Substitutions in a nanobody against a Listeria DUF7674 family protein

Target, a DUF7674 family protein from Listeria: MELHYETINLTVDEIFPEINKYTKSSEQKKLSAELGDSPYFYFPALWMLLNLTLTEKDFNNTLRDRIFTFMEEMAISEDKRVVELVTVEMLEPIFGLDFETYQEVTKKFLLSHVKRFIKSKKSFLKSQIIYYDLINQLF

Starting nanobody, numbered sequentially along the chain: QVQLQESGGGLVQAGGSLRLSCKASGITFRIMYMTWYRQAPGKERELVALIFRGGIPKTVDSVKGRFTISRDNVQNTVYLEMNNLKPEDTAVYYCNAFLSNENRNYWGQGTQVTVSS

Modelled complex:
């Protein structure tokens, strides 16, 4: 699928109607009404939906797989703004998952380009990630 | 589990400039975007600007061209540069961080900006 920055919010609405069930739509609507719309408003909600598929037992494995497939499609886009969008809004927050979930995601669900991204960032963020994980385990 | 600390407020003459700072600490990888709000005495709190994790800024029309929001990911700090300040900009300015994996907003304590004519 060819993805473009200018239309990606329409693509997300078409592909993921579930986003309306799991978003804080009144807050997001207020922000976009006052600030103008942006593709960046859609992805915190998509991330929250993905997080539910990872943390709720047997919640929706099909939806989870569809979201990871979409992230891979974004990561290989020729539109660099699409690649930046998925990188900052979907891939970087993976490092904020609890350790068990992070391991499961990196082992089982990432596709080739997204997996390569995570591996390249892991060594760069090693000290921060290890410290963060340790603090979470102690508290 | 994020703490926010605003700084940089104060008294300034109309036409002057200030830079507000909001330093985030705690589990900052979970922050999806950060927002500045302001509240004048006797008025409702109003949105001023937002910056996404990737650094994409948004500002409301009433401050466009005068206020700029930016971030420093190394220091986990968001800035609001305010230029050509007017008495109507007088307010307590609040920083807010949204954490989508918790569906939760965290607020700072606020910093006073006073613009004299």
């Amino acid at each position: 699928m060819e993805l473009h920055y200018e239309t990606i919010n329409l693509t997300v609405d078409e592909i993921f109607p579930e986003i309306n069930k799991y978003t804080k739509s009144s807050e997001q609507k207020k922000l976009s009404a006052e600030l103008g719309d942006s593709p960046y408003f859609y992805f915190p909600a998509l991330w929250m939906l993905l997080n539910l598929t990872l943390t709720e037992k047997d919640f929706n494995n099909t939806l989870r797989d569809r979201i990871f497939t979409f992230m891979e499609e974004m990561a290989i886009s020729e539109d660099k703004r699409v690649v930046e969008l998925v990188t900052v809004e979907m891939l970087e927050p993976i490092f904020g998952l609890d350790f068990e979930t992070y391991q499961e995601v990196t082992k089982k669900f990432l596709l080739s380009h997204v997996k390569r991204f995570i591996k390249s960032k892991k060594s760069f963020l090693k000290s921060q990630i290890i410290y963060y994980d340790l603090i979470n385990q102690l508290f | 589990q994020v703490q926010l600390q605003e700084s940089g407020g104060g008294l300034v003459q109309a036409g002057g400039s200030l830079r507000l700072s909001c330093k985030a600490s705690g589990i900052t990888f979970r922050i999806m975007y950060m927002t500045w709000y302001r509240q004048a005495p006797g008025k409702e709190r109003e949105l001023v600007a937002l910056i996404f994790r990737g650094g994409i800024p948004k500002t409301v029309d009433s401050v466009k061209g005068r206020f700029t929001i930016s971030r420093d990911n190394v220091q986990n700090t968001v800035y609001l540069e305010m230029n050509n300040l007017k008495p109507e900009d007088t307010a307590v300015y609040y920083c807010n961080a949204f954490l989508s994996n918790e569906n939760r907003n965290y607020w700072g304590q606020g910093t006073q900006v006073t613009v004299s004519s």

All structures and outcomes below are a model's predictions, unverified by experiment.

Round 1. L50E/R53K/N103D altered three contacts. Binder L50 lay against target L31, L35 and F41, R53 hydrogen-bonded to the target's V88 backbone and salt-bridged E92, and N103 touched target M48. Against the starting design, this was predicted to leave a far poorer binder. No reliable pose emerged. Putting carboxylates against hydrophobic residues was a plausible cause, though the substitutions were not separated.

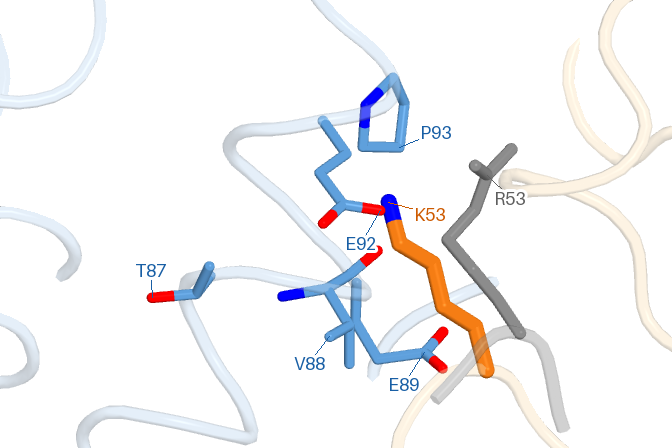
R53K laid onto the earlier pose near target V88, E89 and E92, with the old side chain gray, the new one orange and target residues blue. These views use one predicted model apiece and draw its polar contacts as dashes; the text goes by what most predictions agree on, which may be fewer bonds.

Round 2. F52Y/R53I changed the ring resting on target Y40 and F41, along with the arginine paired with target E92. With these swapped in, the modelled binder ended up much weaker, again without a dependable pose. Isoleucine cannot form a salt bridge, and the added hydroxyl may also have fitted badly.

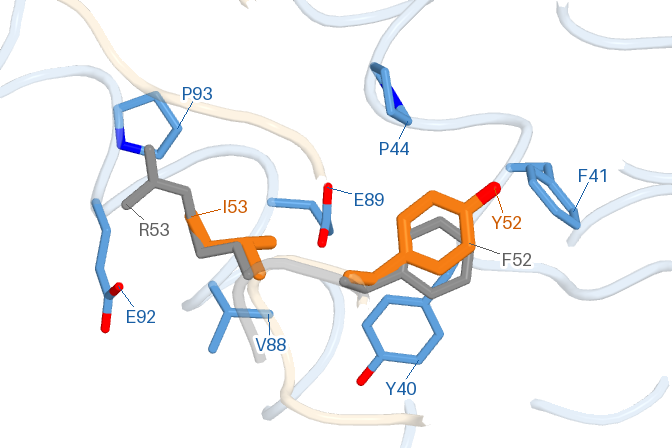
F52Y/R53I laid onto the earlier pose near target Y40, F41, V88 and E92.

Round 3. R53I/N105Q replaced the same arginine and a CDR3 asparagine with no steady contact. For predicted binding, the pair was detrimental. I53 only grazed target E89, and Q105 target E27. The binder shifted, losing contacts with target P93, G96 and L125, probably because arginine's polar bonds had helped anchor it.

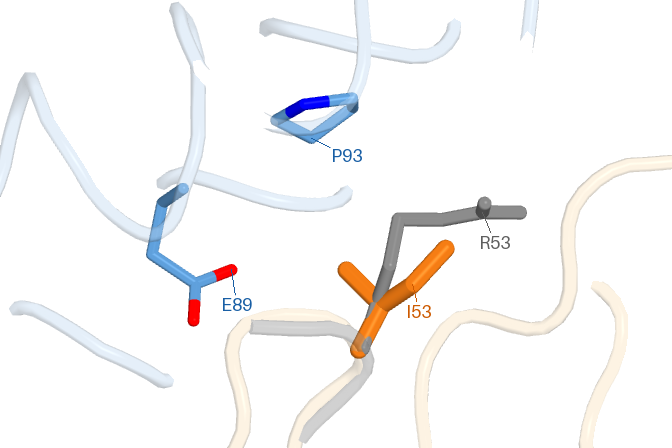
R53I near target E89 and P93, with the old binder laid onto the new pose.

Round 4. N103W enlarged a CDR3 residue that touched only target M48. The predicted outcome was a gain of affinity. W103 packed against target Y22, P44, A45 and M48, its broad indole apparently covering nonpolar surface that asparagine could not. The pose moved, giving binder Y33 and R53 bonds to target E89, while F29, R30 and M32 lost contacts. This became the current lead.

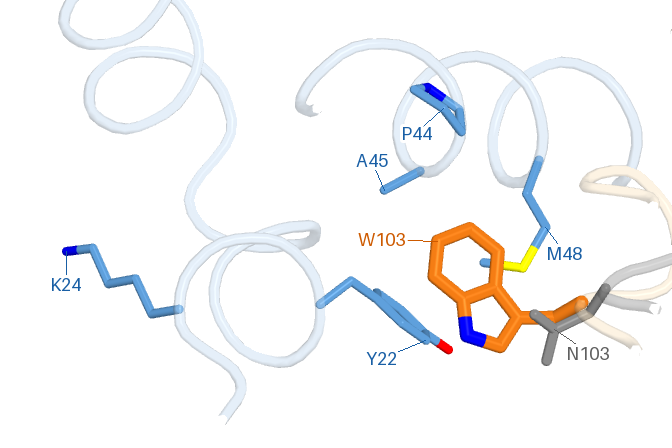
N103W beside target Y22, P44, A45 and M48.

Round 5. F29Y/W103N/N105D changed that tryptophan and two residues without steady contacts. When these entered the current lead, predicted binding declined sharply. Y29 reached target E92 and P93 in a shifted pose, but N103 kept only target M48, and D105 sat near target E27. Undoing the tryptophan's packing and bringing like charges together were the likely costs.

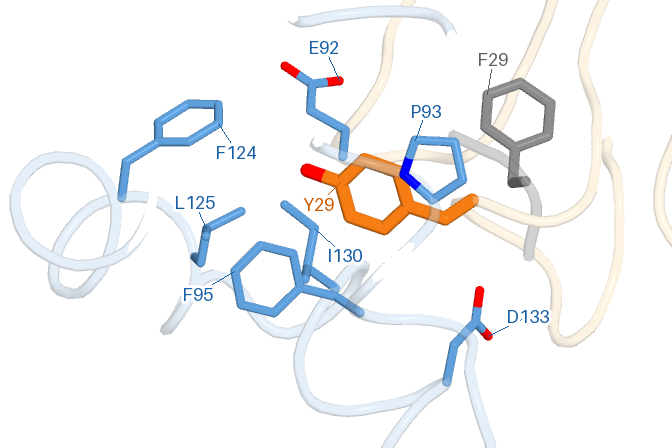
F29Y near target E92 and P93, with the old binder laid onto the new pose.

Round 6. K58Y/W103V replaced a lysine lying against target L35 and the tryptophan on the target's Y22 to M48 patch. Relative to the current lead, the pair seemed to strongly disfavor complex formation in the model. No convincing pose was found. Valine was probably too small for that patch, although Y58 may have contributed.

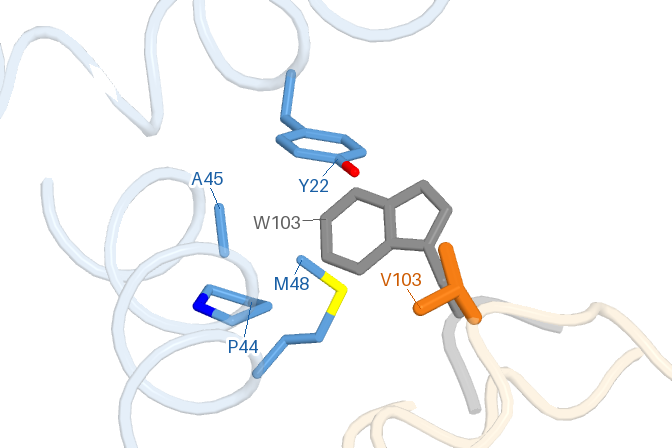
W103V laid onto the earlier pose near target Y22, P44, A45 and M48.

Round 7. L50V/T59S/S100Q changed a leucine on target L35, a threonine brushing target E34 and L35, and a serine on target P44. Against the current lead, a far poorer binder was predicted. V50 touched target L35 and F41, S59 made little contact, and Q100 hydrogen-bonded to the target's P93 backbone. However, the binder shifted and Y33 and R53 lost their bonds to target E89, perhaps because the longer glutamine displaced it.

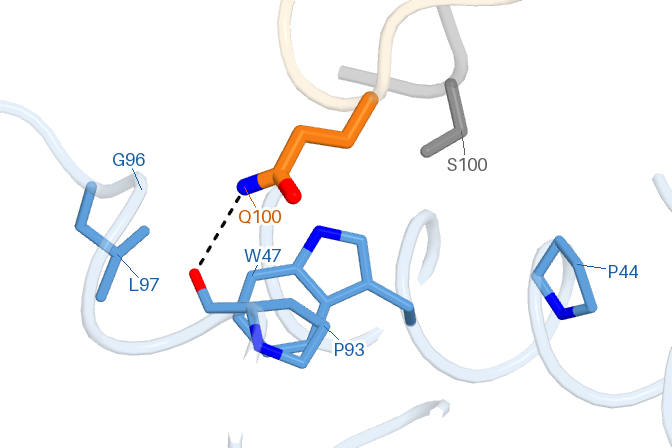
S100Q near target P44, W47 and P93.

Round 8. T59N/S100P revisited the peripheral threonine and the serine on target P44. With these swapped in, the binder was expected to bind much like the current lead. N59 remained marginal and P100 still rested on target P44, suggesting that a compact side chain sufficed there. Neither was kept.

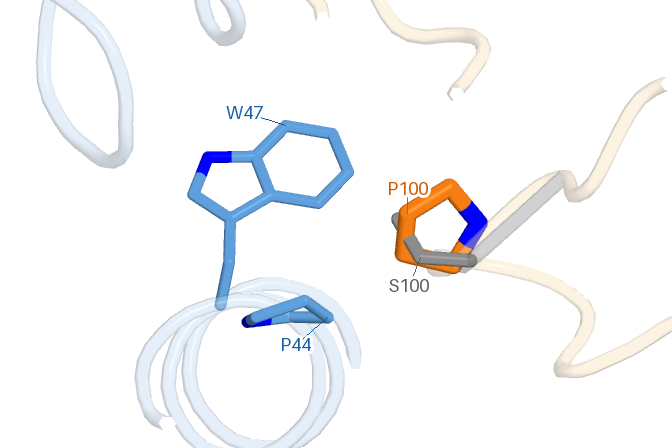
S100P beside target P44 and W47.

Round 9. F29Y/M32F changed two CDR1 residues that had no steady contacts in the current lead. For computed binding, the pair was beneficial. Y29 met target G96, and F32 packed against target P44, W47, E89 and P93. In the shifted pose, binder Y33 traded its hydrogen bond with target E89 for one with Q28, and both Y33 and L50 gained target L31. F32's ring plausibly suited the prolines and tryptophan, though its share was not isolated. Both substitutions were carried forward.

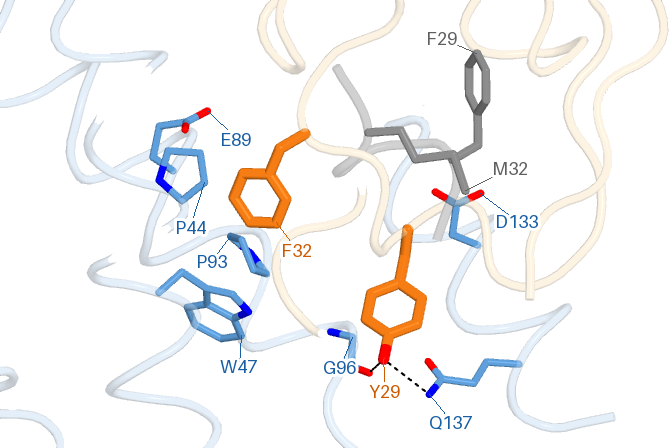
F29Y/M32F near target P44, W47, P93 and G96, with the old binder laid onto the new pose.

Round 10. N101M replaced an asparagine that packed against and hydrogen-bonded to target W47. The prediction was essentially no change in affinity. M101 lay against target W47 and N51, so packing may have offset the missing hydrogen bond. The current lead stayed.

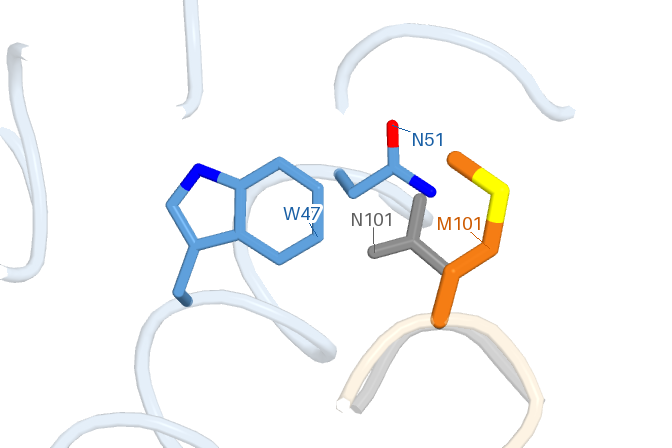
N101M beside target W47 and N51.

Round 11. Y33L replaced the tyrosine that hydrogen-bonded to target Q28 and leaned on target L31. With this substitution in the current lead, predicted binding fell steeply, and no trustworthy pose remained. Leucine has neither the ring nor the hydroxyl, so the loss of either or both could explain it.

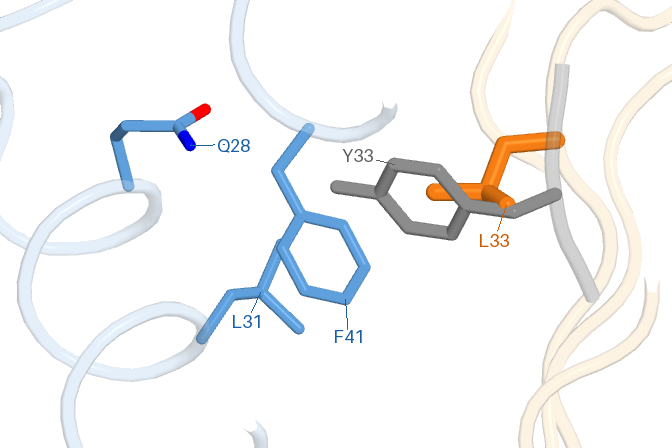
Y33L near target Q28, L31 and F41.

Round 12. Y29F/W103Y changed the rings touching target G96 and target Y22, Q28, P44, A45 and M48, respectively. Relative to the current lead, they appeared to strongly disfavor the modelled complex, which had no reliable pose. Since F29 had been present in earlier leads, W103Y was the likelier cause: even another aromatic seemed unable to replace the indole.

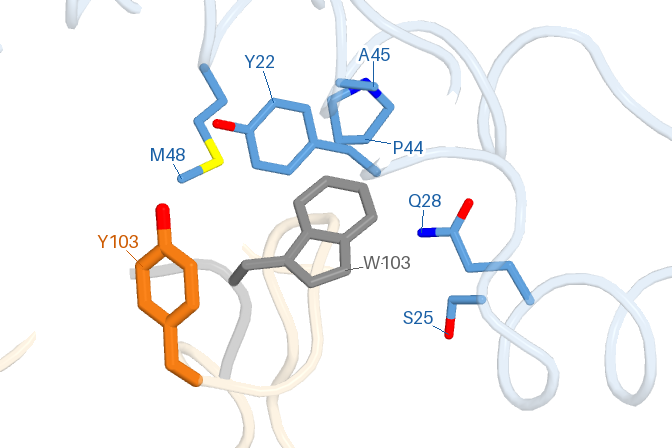
W103Y laid onto the earlier pose near target Y22, Q28, P44 and M48.

Round 13. T28H/I56V/N101Q changed a threonine grazing target D133, an isoleucine on target Y40 and the asparagine on target W47. Against the current lead, binding was predicted to be about unchanged. H28 picked up target Y132, V56 lost steady contact, and Q101 only skimmed target W47, M48 and N51. Small gains and losses may have cancelled, and none was kept.

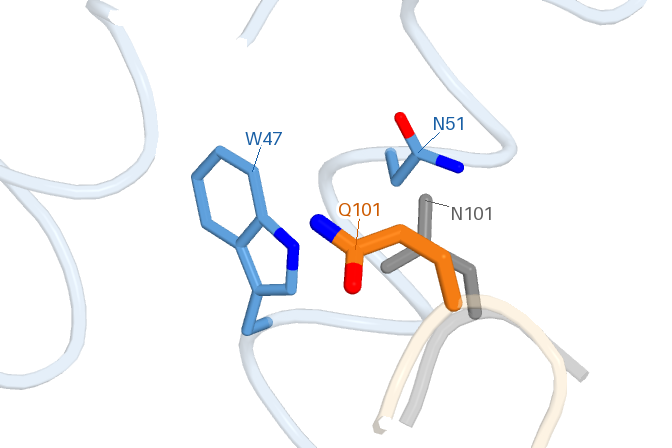
N101Q near target W47 and N51.

Round 14. R30F/I56Y/L99V replaced the isoleucine on target Y40 and two residues lacking steady contacts. With these swapped in, the modelled binder ended up stronger. F30 packed against target W47, P93, G96 and L97. Y56 kept target Y40 and added packing and a hydrogen bond with E84, while V99 still made no steady contact. The two new rings probably supplied the gain, in unknown proportions. All three joined the current lead.

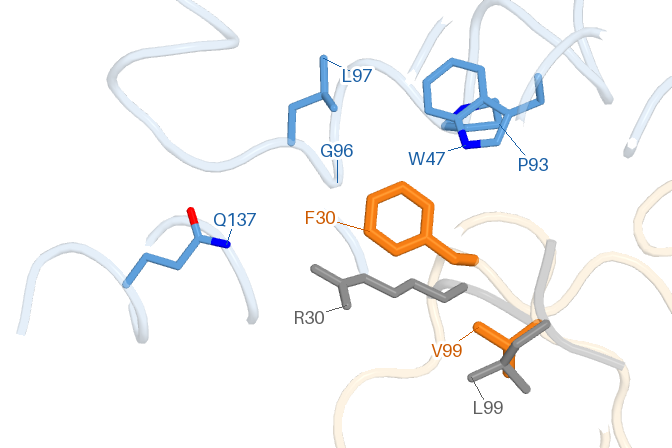
R30F/L99V with target W47, P93, G96 and L97.

Round 15. L50W/G54L enlarged the leucine on target L31, L35 and F41 and a glycine just reaching target V88. For predicted binding, the pair was severely detrimental, leaving no credible pose. Tryptophan may have crowded the leucine's site, or the CDR2 loop may have needed glycine's flexibility.

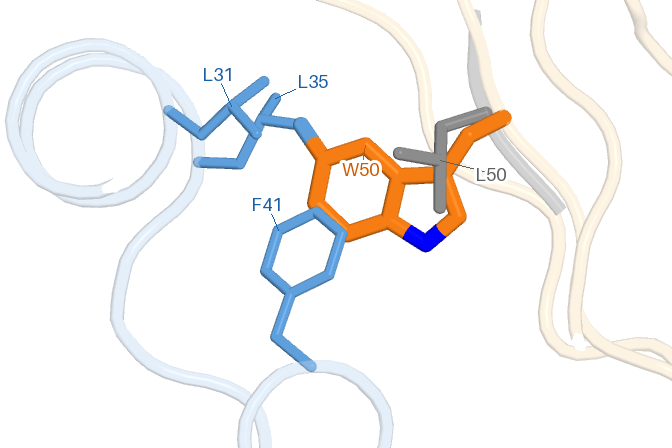
L50W near target L31, L35 and F41.

Round 16. Y29N/L50W/N101H changed the same leucine and the residues resting on target G96 and N51. The predicted outcome was a large loss of affinity. N29 still touched target G96, W50 kept target L31 and L35 but lost F41, and H101 made only glancing contacts. Position 101 had tolerated other substitutions, so a poorly fitting W50 was a reasonable suspect, though losing the ring at 29 could also have mattered.

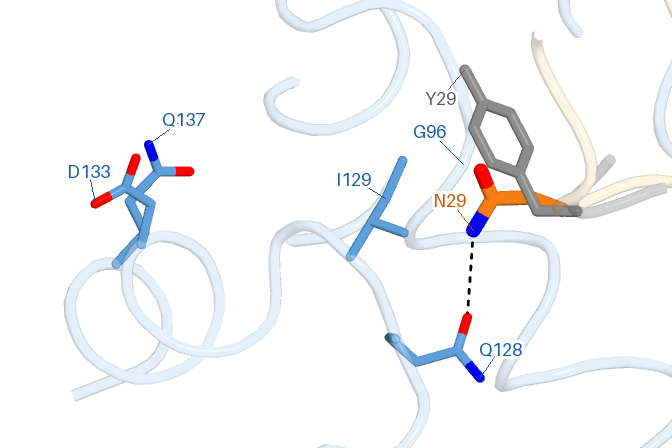
Y29N near target G96, Q128 and D133.

Round 17. Y29H alone replaced the tyrosine on target G96. When it was introduced into the current lead, computed binding held steady. H29 lay against target F95 and G96, suggesting that a smaller ring could do the same job. Y29 was retained.

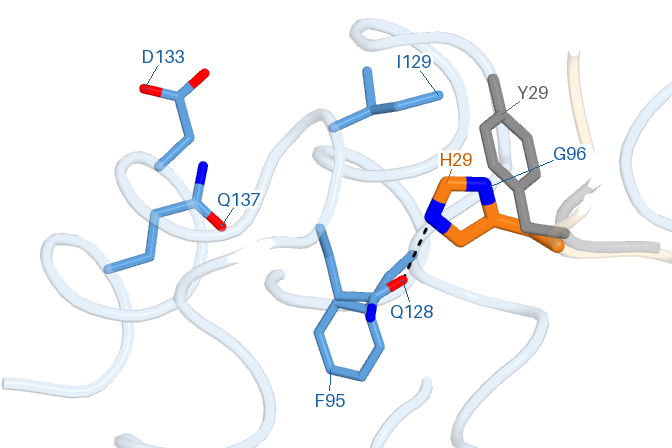
Y29H beside target F95 and G96.

Round 18. F32Y/F52V/S100M changed the ring on target P44, W47, E89 and P93, the ring on target S38, Y40 and F41, and the serine now hydrogen-bonded to the target's P44 backbone. Relative to the current lead, the set seemed to strongly disfavor the predicted complex. Y32 hydrogen-bonded to target E89 and the Y40 backbone but left W47 and P93, which M100 now touched. V52 kept only target F41. Binder Y33 also lost target Q28, and R53 lost target V88. The new contacts apparently could not make up for the disrupted ones.

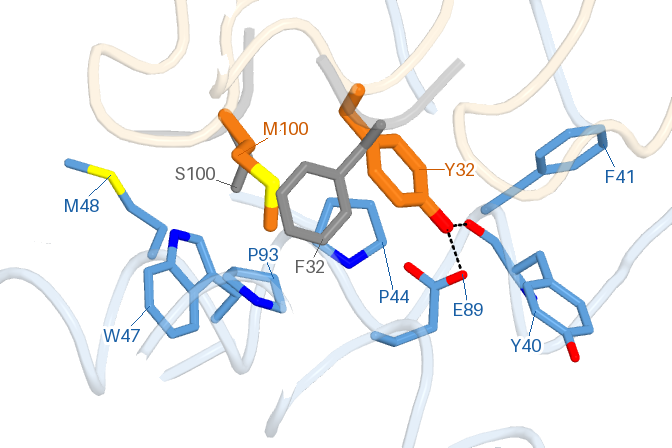
F32Y/S100M near target Y40, P44, W47, E89 and P93.

The best design came from round 14 and carried F29Y/R30F/M32F/I56Y/L99V/N103W. It was predicted to bind far better than the start, with a confidently modelled interface.

Final nanobody: QVQLQESGGGLVQAGGSLRLSCKASGITYFIFYMTWYRQAPGKERELVALIFRGGYPKTVDSVKGRFTISRDNVQNTVYLEMNNLKPEDTAVYYCNAFVSNEWRNYWGQGTQVTVSS

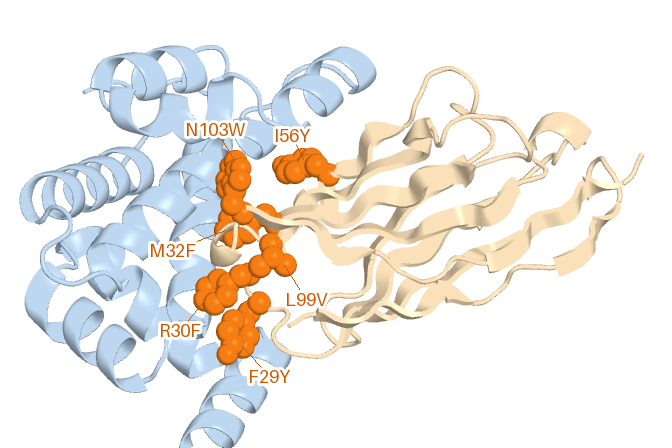
The whole final complex, with the target pale blue, the binder pale orange and side chains differing from the start as orange spheres.

For this target, the predictions favor aromatic side chains over its nonpolar patches: binder W103 on target Y22, P44, A45 and M48, and binder F30 and F32 around target W47 and P93. They also favor a medium-sized hydrophobic residue, binder L50, on target L31, L35 and F41, with binder F52 on target Y40 and F41. Polar anchors complete the interface, with binder Y33 bonding to target Q28, R53 to target V88 and E92, and Y56 to target E84. Binder position 100 appears to suit a compact residue, while 101 is more forgiving and 29 accepts histidine as well as tyrosine.

The predictions argue against replacing binder Y33, R53 or W103, changing the size or charge of L50, lengthening position 100, or placing an acid near target E27. The evidence is firmest for Y33 and W103, since those positions were tested with single substitutions and the other warnings rest on combinations.